Mutational analysis of a nanobody designed against an acyl carrier protein

The target is the acyl carrier protein of Sulfuricurvum sp.

Target sequence: MTKQDLITEIEDILQVDEGSLNEETALASLEDWDSLAFISIIALFDKKLSKKVSLDELKQCQSVGDIIALSGI

Starting nanobody (VHH), numbered sequentially along the chain: QVQLQESGGGLVQAGDSLRLSCTTSGSISSDYILGWFRQAPGEEREFGASIGSDDLTLYADSVKGRFTISRDNAKNTVYLQMNSLKAEDTAVYYCAAIRLRIRSSGEPYVYWGQGTQVTVSS

Backbone model:
């Protein structure tokens, strides 16, 4: 899985248009950055990346790039 | 289309236990995880617990150690065992099915139940 593949999955989870996010995008600007998104990202990391990430780690993220950094890609 | 129906809510005393059940209207795709959310009056709906198709469980810190989520796939049912209940656990509890996004599909992102009231008196 590439960084762009992960960004595309995040776009689907956040219900935004393909190509609308980049690493600098502020999560606070996104309407659907909420607990449903957190759960979906945790499941994505576990299922697609075999990586565990916590709810608290996601809550501390401020940008899409912060989510990418948690993935280790 | 997926329909979710909660049951098991009620009025209990602080320290009591209660088990909620959520029955789905049929088999849910493995692309969905199942969970419980709750909403206290005047508050936003908050995450409580979830269980994935691989039985990975997640809990909010506020309920960790007191609540246990489980599932019975033969009955299309997910359970929330709530122990050591506190007044702050008072809320409407909603069952949800949340789609793991693997690729585009016509299926909704989230299915919600109608909610079941849990009231914990002190």
């Amino acid at each position: 899985m590439t960084k762009q593949d992960l960004i595309t999955e995040i776009e689907d989870i956040l219900q935004v248009d393909e190509g609308s996010l980049n690493e600098e995008t502020a999560l606070a600007s996104l309407e659907d950055w909420d607990s449903l998104a957190f759960i979906s990202i945790i499941a994505l990391f576990d299922k697609k990346l075999s990586k565990k990430v916590s709810l608290d780690e996601l809550k501390q993220c401020q940008s899409v790039g912060d989510i990418i950094a948690l993935s280790g890609i | 289309q997926v329909q979710l129906q909660e049951s098991g809510g009620g009025l209990v005393q602080a320290g009591d236990s209660l088990r909620l059940s959520c029955t789905t209207s049929g088999s849910i795709s493995s692309d969905y995880i199942l969970g419980w959310f709750r909403q206290a009056p005047g508050e936003e709906r908050e995450f409580g617990a979830s269980i994935g198709s691989d039985d990975l469980t997640l809990y909010a810190d506020s309920v960790k150690g007191r609540f246990t989520i489980s599932r019975d796939n033969a009955k299309n049912t997910v359970y929330l065992q709530m122990n050591s209940l506190k007044a702050e656990d008072t809320a409407v509890y909603y069952c949800a099915a949340i789609r793991l996004r693997i690729r585009s599909s016509g299926e909704p992102y989230v299915y919600w139940g109608q909610g079941t009231q849990v009231t914990v008196s002190s």

All structures and outcomes described here are computed predictions, and none has been measured in the laboratory.

The binder with p.Ile102Pro in CDR3 is predicted to bind about as avidly as the reference, the best design so far, which at this point is the starting nanobody. Ile102 has no stable partner, and proline only grazes target Glu9 and Asp12. Binder Ile33 gains contact with target Ala43, without evident benefit.

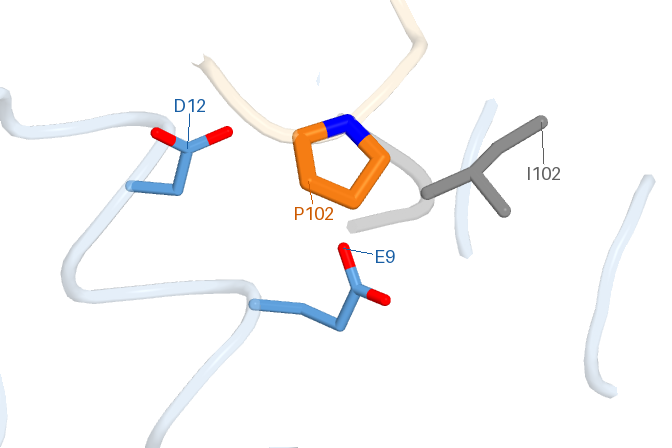
The p.Ile102Pro site near target Glu9 and Asp12, with the old binder overlaid on the new pose, the old side chain gray, the new one orange and target residues blue. The close-ups each come from a single predicted structure, whose polar contacts are dashed; the text counts only contacts that most of the models share.

With the reference as the baseline, p.Ser50Arg in CDR2 lowers predicted affinity. The small serine lightly touches target Ile39, whereas the variant has no reliably modelled binding position. A long, charged side chain may fit poorly beside this nonpolar residue.

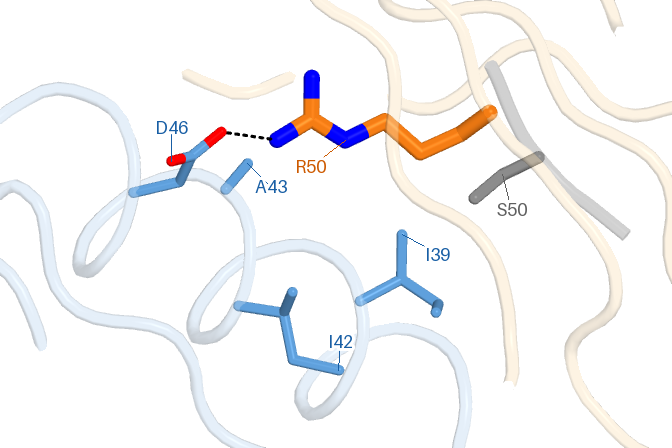
Mutation p.Ser50Arg with target Ile39, Ile42, Ala43 and Asp46.

Combining p.Ile33Asp in CDR1, p.Leu58Trp in CDR2 and p.Ile102Arg in CDR3 is expected to make a looser binder than the reference. Binder Ile33 and Leu58 originally rest against target Ile39 and Ile42, respectively, and the variant cannot be placed with confidence. Charge or extra bulk could disrupt this hydrophobic packing, but the individual effects are unresolved.

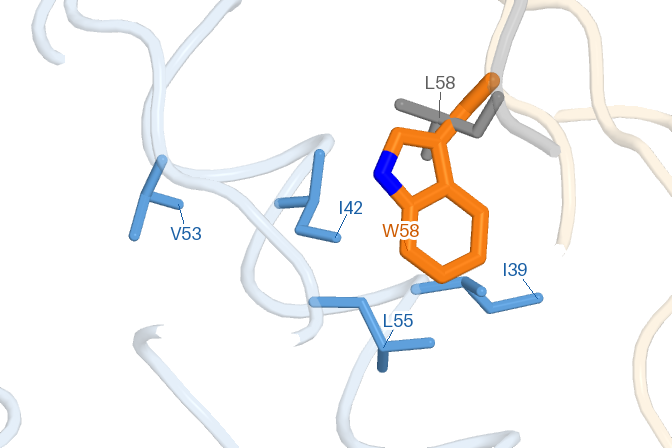
Mutation p.Leu58Trp with target Ile39, Ile42, Val53 and Leu55.

The CDR3 mutation p.Arg101Ser can be regarded as neutral for predicted binding. Arginine and serine both merely brush target Glu9 and Asp12, suggesting that the positive charge gains little from these acidic neighbors.

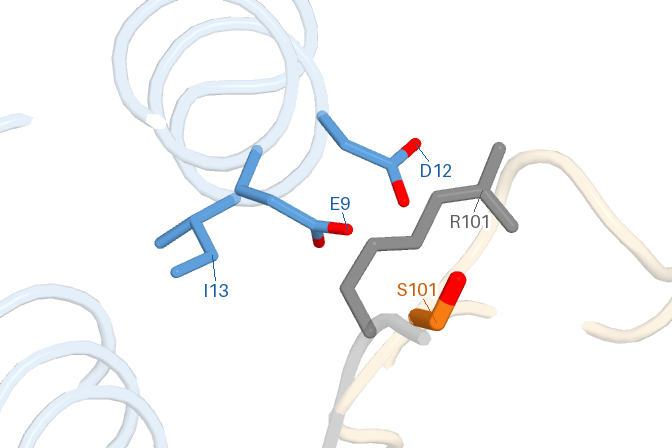
Mutation p.Arg101Ser with target Glu9, Asp12 and Ile13.

The variant carrying p.Leu56His in CDR2 is predicted to bind about as avidly as the reference. Leucine lies against target Asp46, while histidine lies against target Lys52, apparently an even exchange.

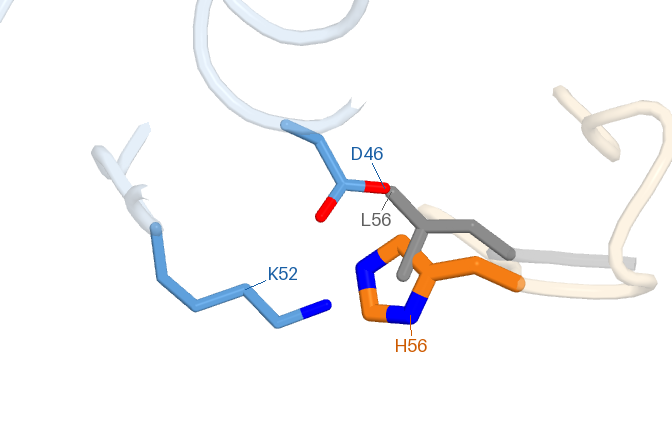
Mutation p.Leu56His with target Asp46 and Lys52.

Relative to the reference, p.Arg101Gly keeps computed affinity near baseline. Glycine retains a faint contact with target Glu9 but none with Asp12, and the backbone of binder Phe47 gains a hydrogen bond to target Ser35. The arginine side chain again appears dispensable.

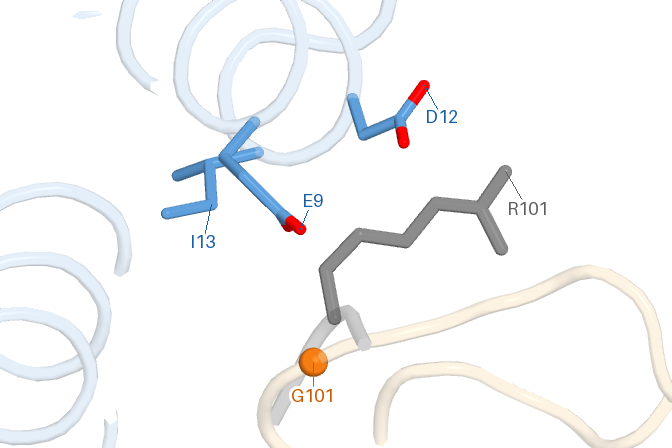
Mutation p.Arg101Gly with target Glu9, Asp12 and Ile13.

Together, p.Ile33Leu, p.Arg99Gln and p.Ile102Tyr are expected to make the binder neither tighter nor looser. Leu33 preserves hydrophobic packing on target Ile39 and also reaches Ala43. In CDR3, Gln99 gives up a marginal contact with target Ser40, and Tyr102 only skims target Glu9 and Lys48, so little of substance seems to change.

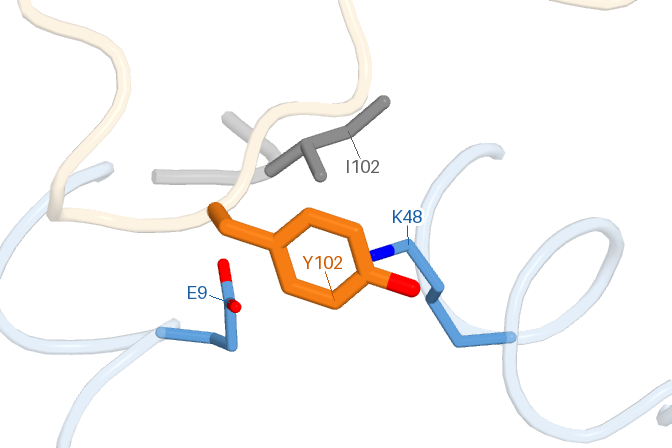
Mutation p.Ile102Tyr with target Glu9 and Lys48.

The mutation p.Leu56Arg is best read as neutral for modelled binding. Arginine replaces packing against target Asp46 with a salt bridge to it, but also approaches the positively charged target Lys52. Attraction and repulsion may cancel.

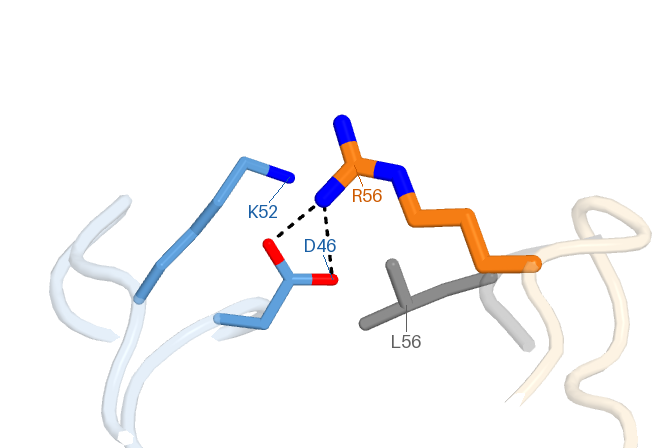
Mutation p.Leu56Arg with target Asp46 and Lys52.

The binder with p.Ile33Tyr, p.Tyr109Met and p.Val110Phe is predicted to bind less avidly than the reference. In the reference, CDR3 residues Tyr109 and Val110 cover target Leu36, and binder Ile33 meets target Ile39. The variant yields no dependable complex. Larger rings at positions 33 and 110 may crowd these sites, although loss of the tyrosine could also contribute.

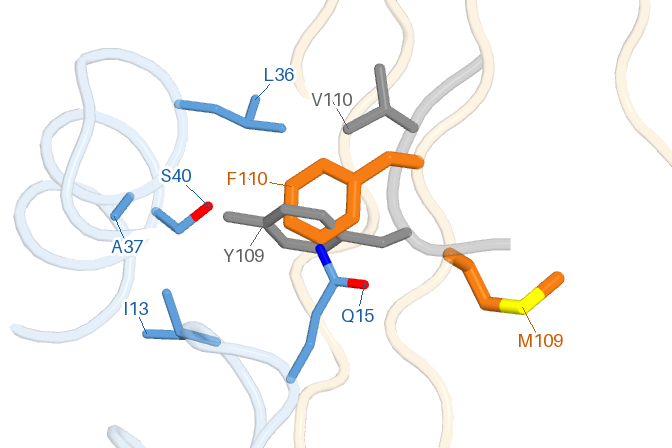
Mutations p.Tyr109Met and p.Val110Phe with target Gln15, Leu36 and Ser40.

Against the same baseline, the combination of p.Ser50Trp, p.Arg101Tyr and p.Tyr109Gln lowers predicted affinity. The binding geometry becomes uncertain, so new contacts cannot be assigned. Tryptophan may be too large beside target Ile39, as arginine may have been, and glutamine offers target Leu36 less nonpolar surface than tyrosine does.

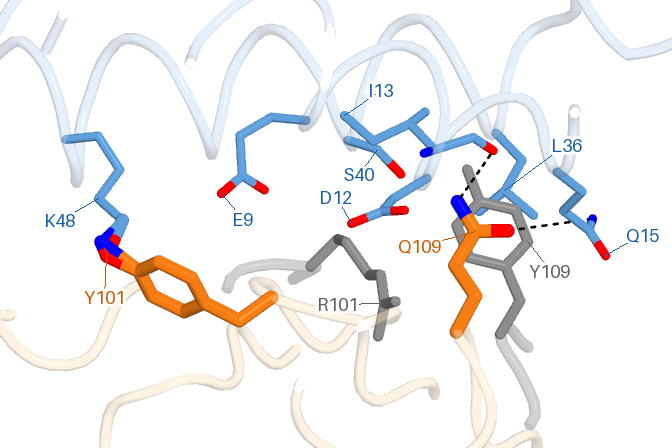
Mutations p.Tyr109Gln and p.Arg101Tyr with target Glu9, Asp12, Gln15, Leu36 and Ser40.

On its own, p.Tyr109Phe is expected to leave the binder about as tight as the reference. The ring stays on target Leu36 but loses the contact with Gln15 and the hydrogen bond to Ser40, while binder Ile33 picks up target Ala43. The tyrosine hydroxyl therefore seems to add little.

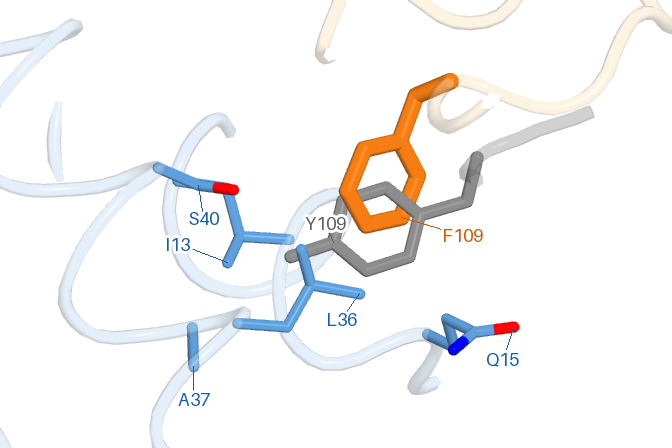
Mutation p.Tyr109Phe with target Gln15, Leu36 and Ser40.

The CDR2 mutation p.Gly52Leu amounts to an upgrade in predicted binding. Glycine makes no lasting contact, whereas leucine packs against Ile42 and Ala43 on a target helix, plausibly filling vacant space over a hydrophobic surface. Binder Ile102 also gains contact with target Ile13, and binder Asp54 no longer sits near the like-charged target Asp46. This variant becomes the reference, with none of the earlier mutations retained.

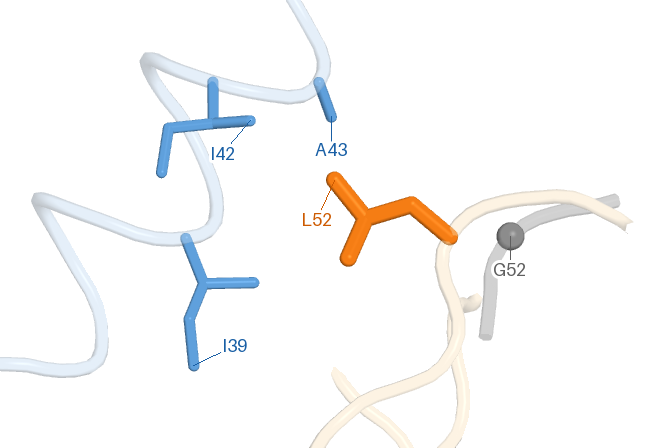
Mutation p.Gly52Leu with target Ile39, Ile42 and Ala43.

A variant adding p.Leu56Met, p.Tyr109Leu and p.Val110Ile is predicted to bind less avidly than this new reference. Met56 and Ile110 maintain the contacts with target Asp46 and Leu36, respectively. Leu109, however, scarcely reaches target Gln15 and Leu36, where tyrosine packs, and binder Arg103 loses a hydrogen bond to the backbone of target Val16. Either loss could contribute to the decline.

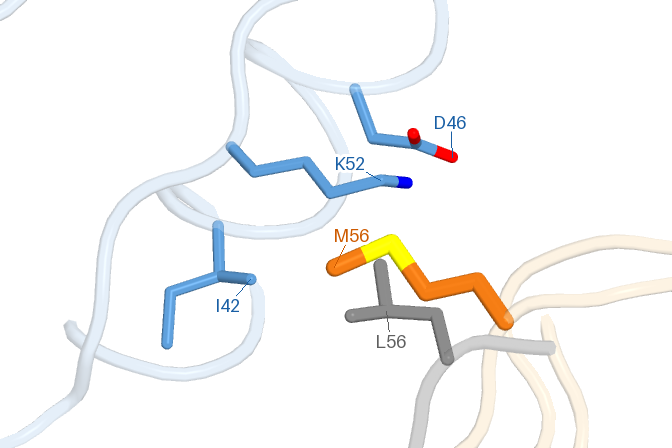
Mutation p.Leu56Met with target Ile42, Asp46 and Lys52.

With the reference as the baseline, p.Ile28Leu, p.Asp54Glu and p.Tyr109Arg together raise predicted affinity greatly. Positions 28 in CDR1 and 54 in CDR2 have no persistent target contact before or after. Arg109 keeps the packing on target Gln15 and Leu36, adds packing on target Asp32 and a hydrogen bond to its backbone, and forms a salt bridge with target Asp34. Arginine plausibly suits this site because its aliphatic stem covers nonpolar surface while its charged tip reaches an acidic loop, although the mutation is not tested alone. The gain comes despite binder Ile102 leaving target Ile13 and binder Arg103 losing a salt bridge to target Asp12. All three mutations pass into the reference.

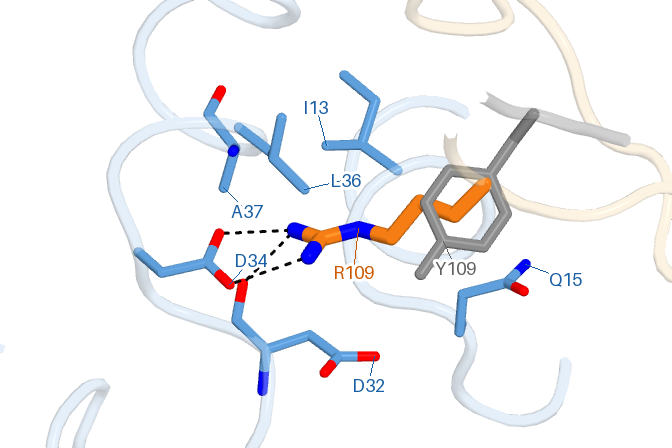
Mutation p.Tyr109Arg with target Gln15, Asp32, Asp34 and Leu36.

Introducing p.Leu56Ile, p.Arg101Tyr and p.Arg109Tyr is expected to make a much looser binder than the reference. Ile56 still meets target Asp46, and Tyr101 gains packing on target Lys48. The restored Tyr109 contacts target Leu36 and Ser40 but no longer engages Gln15, Asp32 or Asp34. The backbones of binder Ile102 and Arg103 also lose hydrogen bonds to target Asp12. The result is consistent with an important role for Arg109.

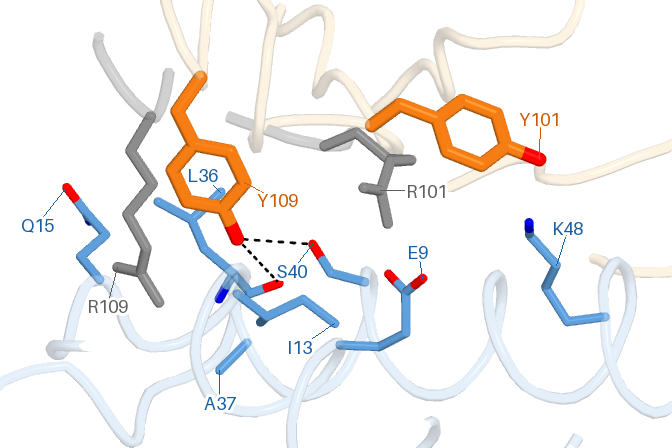
Mutations p.Arg109Tyr and p.Arg101Tyr with target Gln15, Leu36, Ser40 and Lys48.

The set p.Ile33Met, p.Ser50Val and p.Leu52Tyr represents a large downgrade in modelled binding. Met33 and Val50 both pack against target Ile39, but Tyr52 trades leucine's contacts with target Ile39, Ile42 and Ala43 for a hydrogen bond to Lys47. Binder Phe37 and Ile98 also lose touch with target Ile39. Tyrosine may fit poorly in the space that leucine fills, though the other mutations could share responsibility.

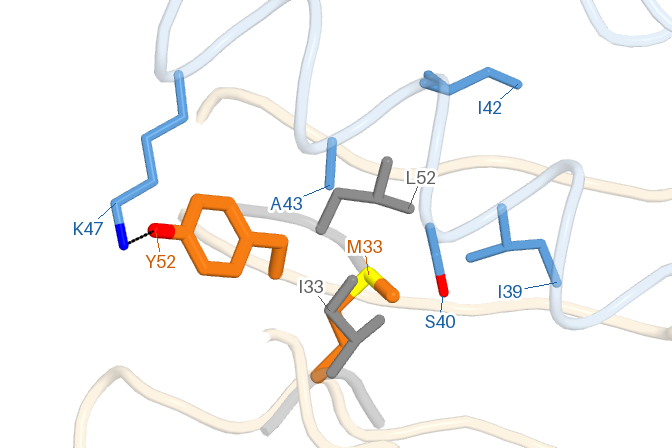
Mutations p.Leu52Tyr and p.Ile33Met with target Ile39, Ile42, Ala43 and Lys47.

The binder with p.Leu56Ile, p.Ser104Arg and p.Arg109Asp is predicted to bind far less avidly than the reference. Ile56 stays on target Asp46, and Arg104 in CDR3 turns a glancing contact with target Asp12 into a salt bridge. Asp109, however, makes only a hydrogen bond to target Gln15 and may be repelled by the acidic loop. The binder shifts, and its Phe37 separates from target Leu36 and Ile39.

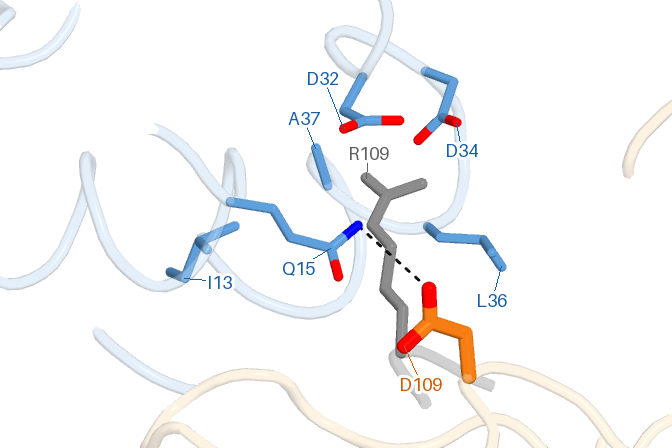
Mutation p.Arg109Asp with target Gln15, Asp32, Asp34 and Leu36.

Compared with the reference, p.Asp31Ser, p.Arg101Gly and p.Arg109Ser jointly lower computed affinity by a wide margin. Position 31 in CDR1 remains without a stable partner, and position 101 remains peripheral. Ser109 only grazes target Gln15, and binder Ile33, Leu58 and Ile98 lose packing on target Ile39 or Ile42. Since p.Arg101Gly alone is neutral in the starting design, removal of Arg109 is the most plausible cause.

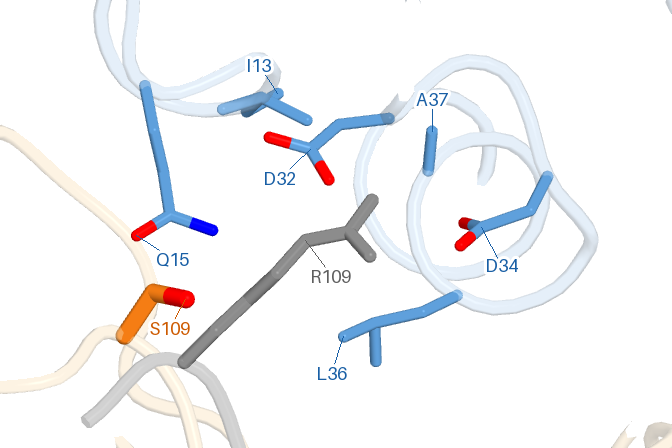
Mutation p.Arg109Ser with target Gln15, Asp32, Asp34 and Leu36.

The best design overall carries p.Ile28Leu, p.Gly52Leu, p.Asp54Glu and p.Tyr109Arg. Its interface is modelled with confidence, and it is predicted to bind far more tightly than the starting nanobody.

Final sequence: QVQLQESGGGLVQAGDSLRLSCTTSGSLSSDYILGWFRQAPGEEREFGASILSEDLTLYADSVKGRFTISRDNAKNTVYLQMNSLKAEDTAVYYCAAIRLRIRSSGEPRVYWGQGTQVTVSS

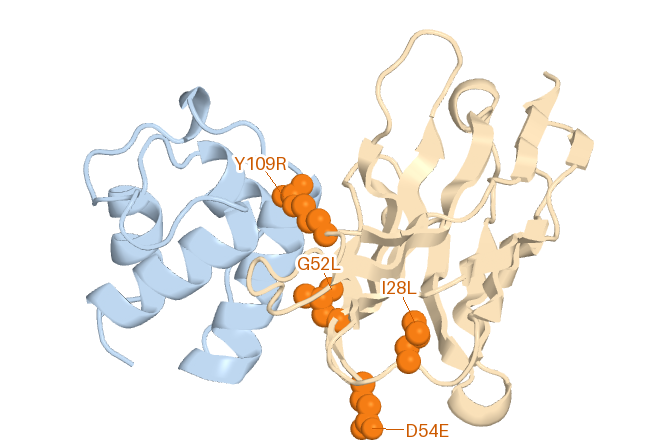
The final complex, with the target pale blue, the binder pale orange and side chains that differ from the start as orange spheres.

The predictions favor a binder that covers the target's hydrophobic helical face at Leu36, Ile39, Ile42 and Ala43 while reaching its acidic loop at Asp32 and Asp34. Nonpolar binder residues provide the cover: framework Phe37 and Phe47, with Ile33, Leu52, Leu58, Ile98 and Val110 from the CDRs. Leucine at position 52 is the only improvement isolated by a single mutation. At position 109, grouped mutations point to arginine, with its long reach and positive charge. Binder positions 56, 101 and 102 tolerate the single substitutions tried in the starting design, although the backbone at 102 and 103 ultimately hydrogen-bonds to target Asp12.

The predictions disfavor arginine at binder position 50 and, on evidence from combined mutations only, tryptophan at 50 or 58, aspartate or tyrosine at 33, tyrosine at 52, phenylalanine at 110 and replacement of Arg109. A new salt bridge at the edge of the interface does not by itself ensure better predicted binding, particularly when a like charge lies nearby or central hydrophobic packing is lost.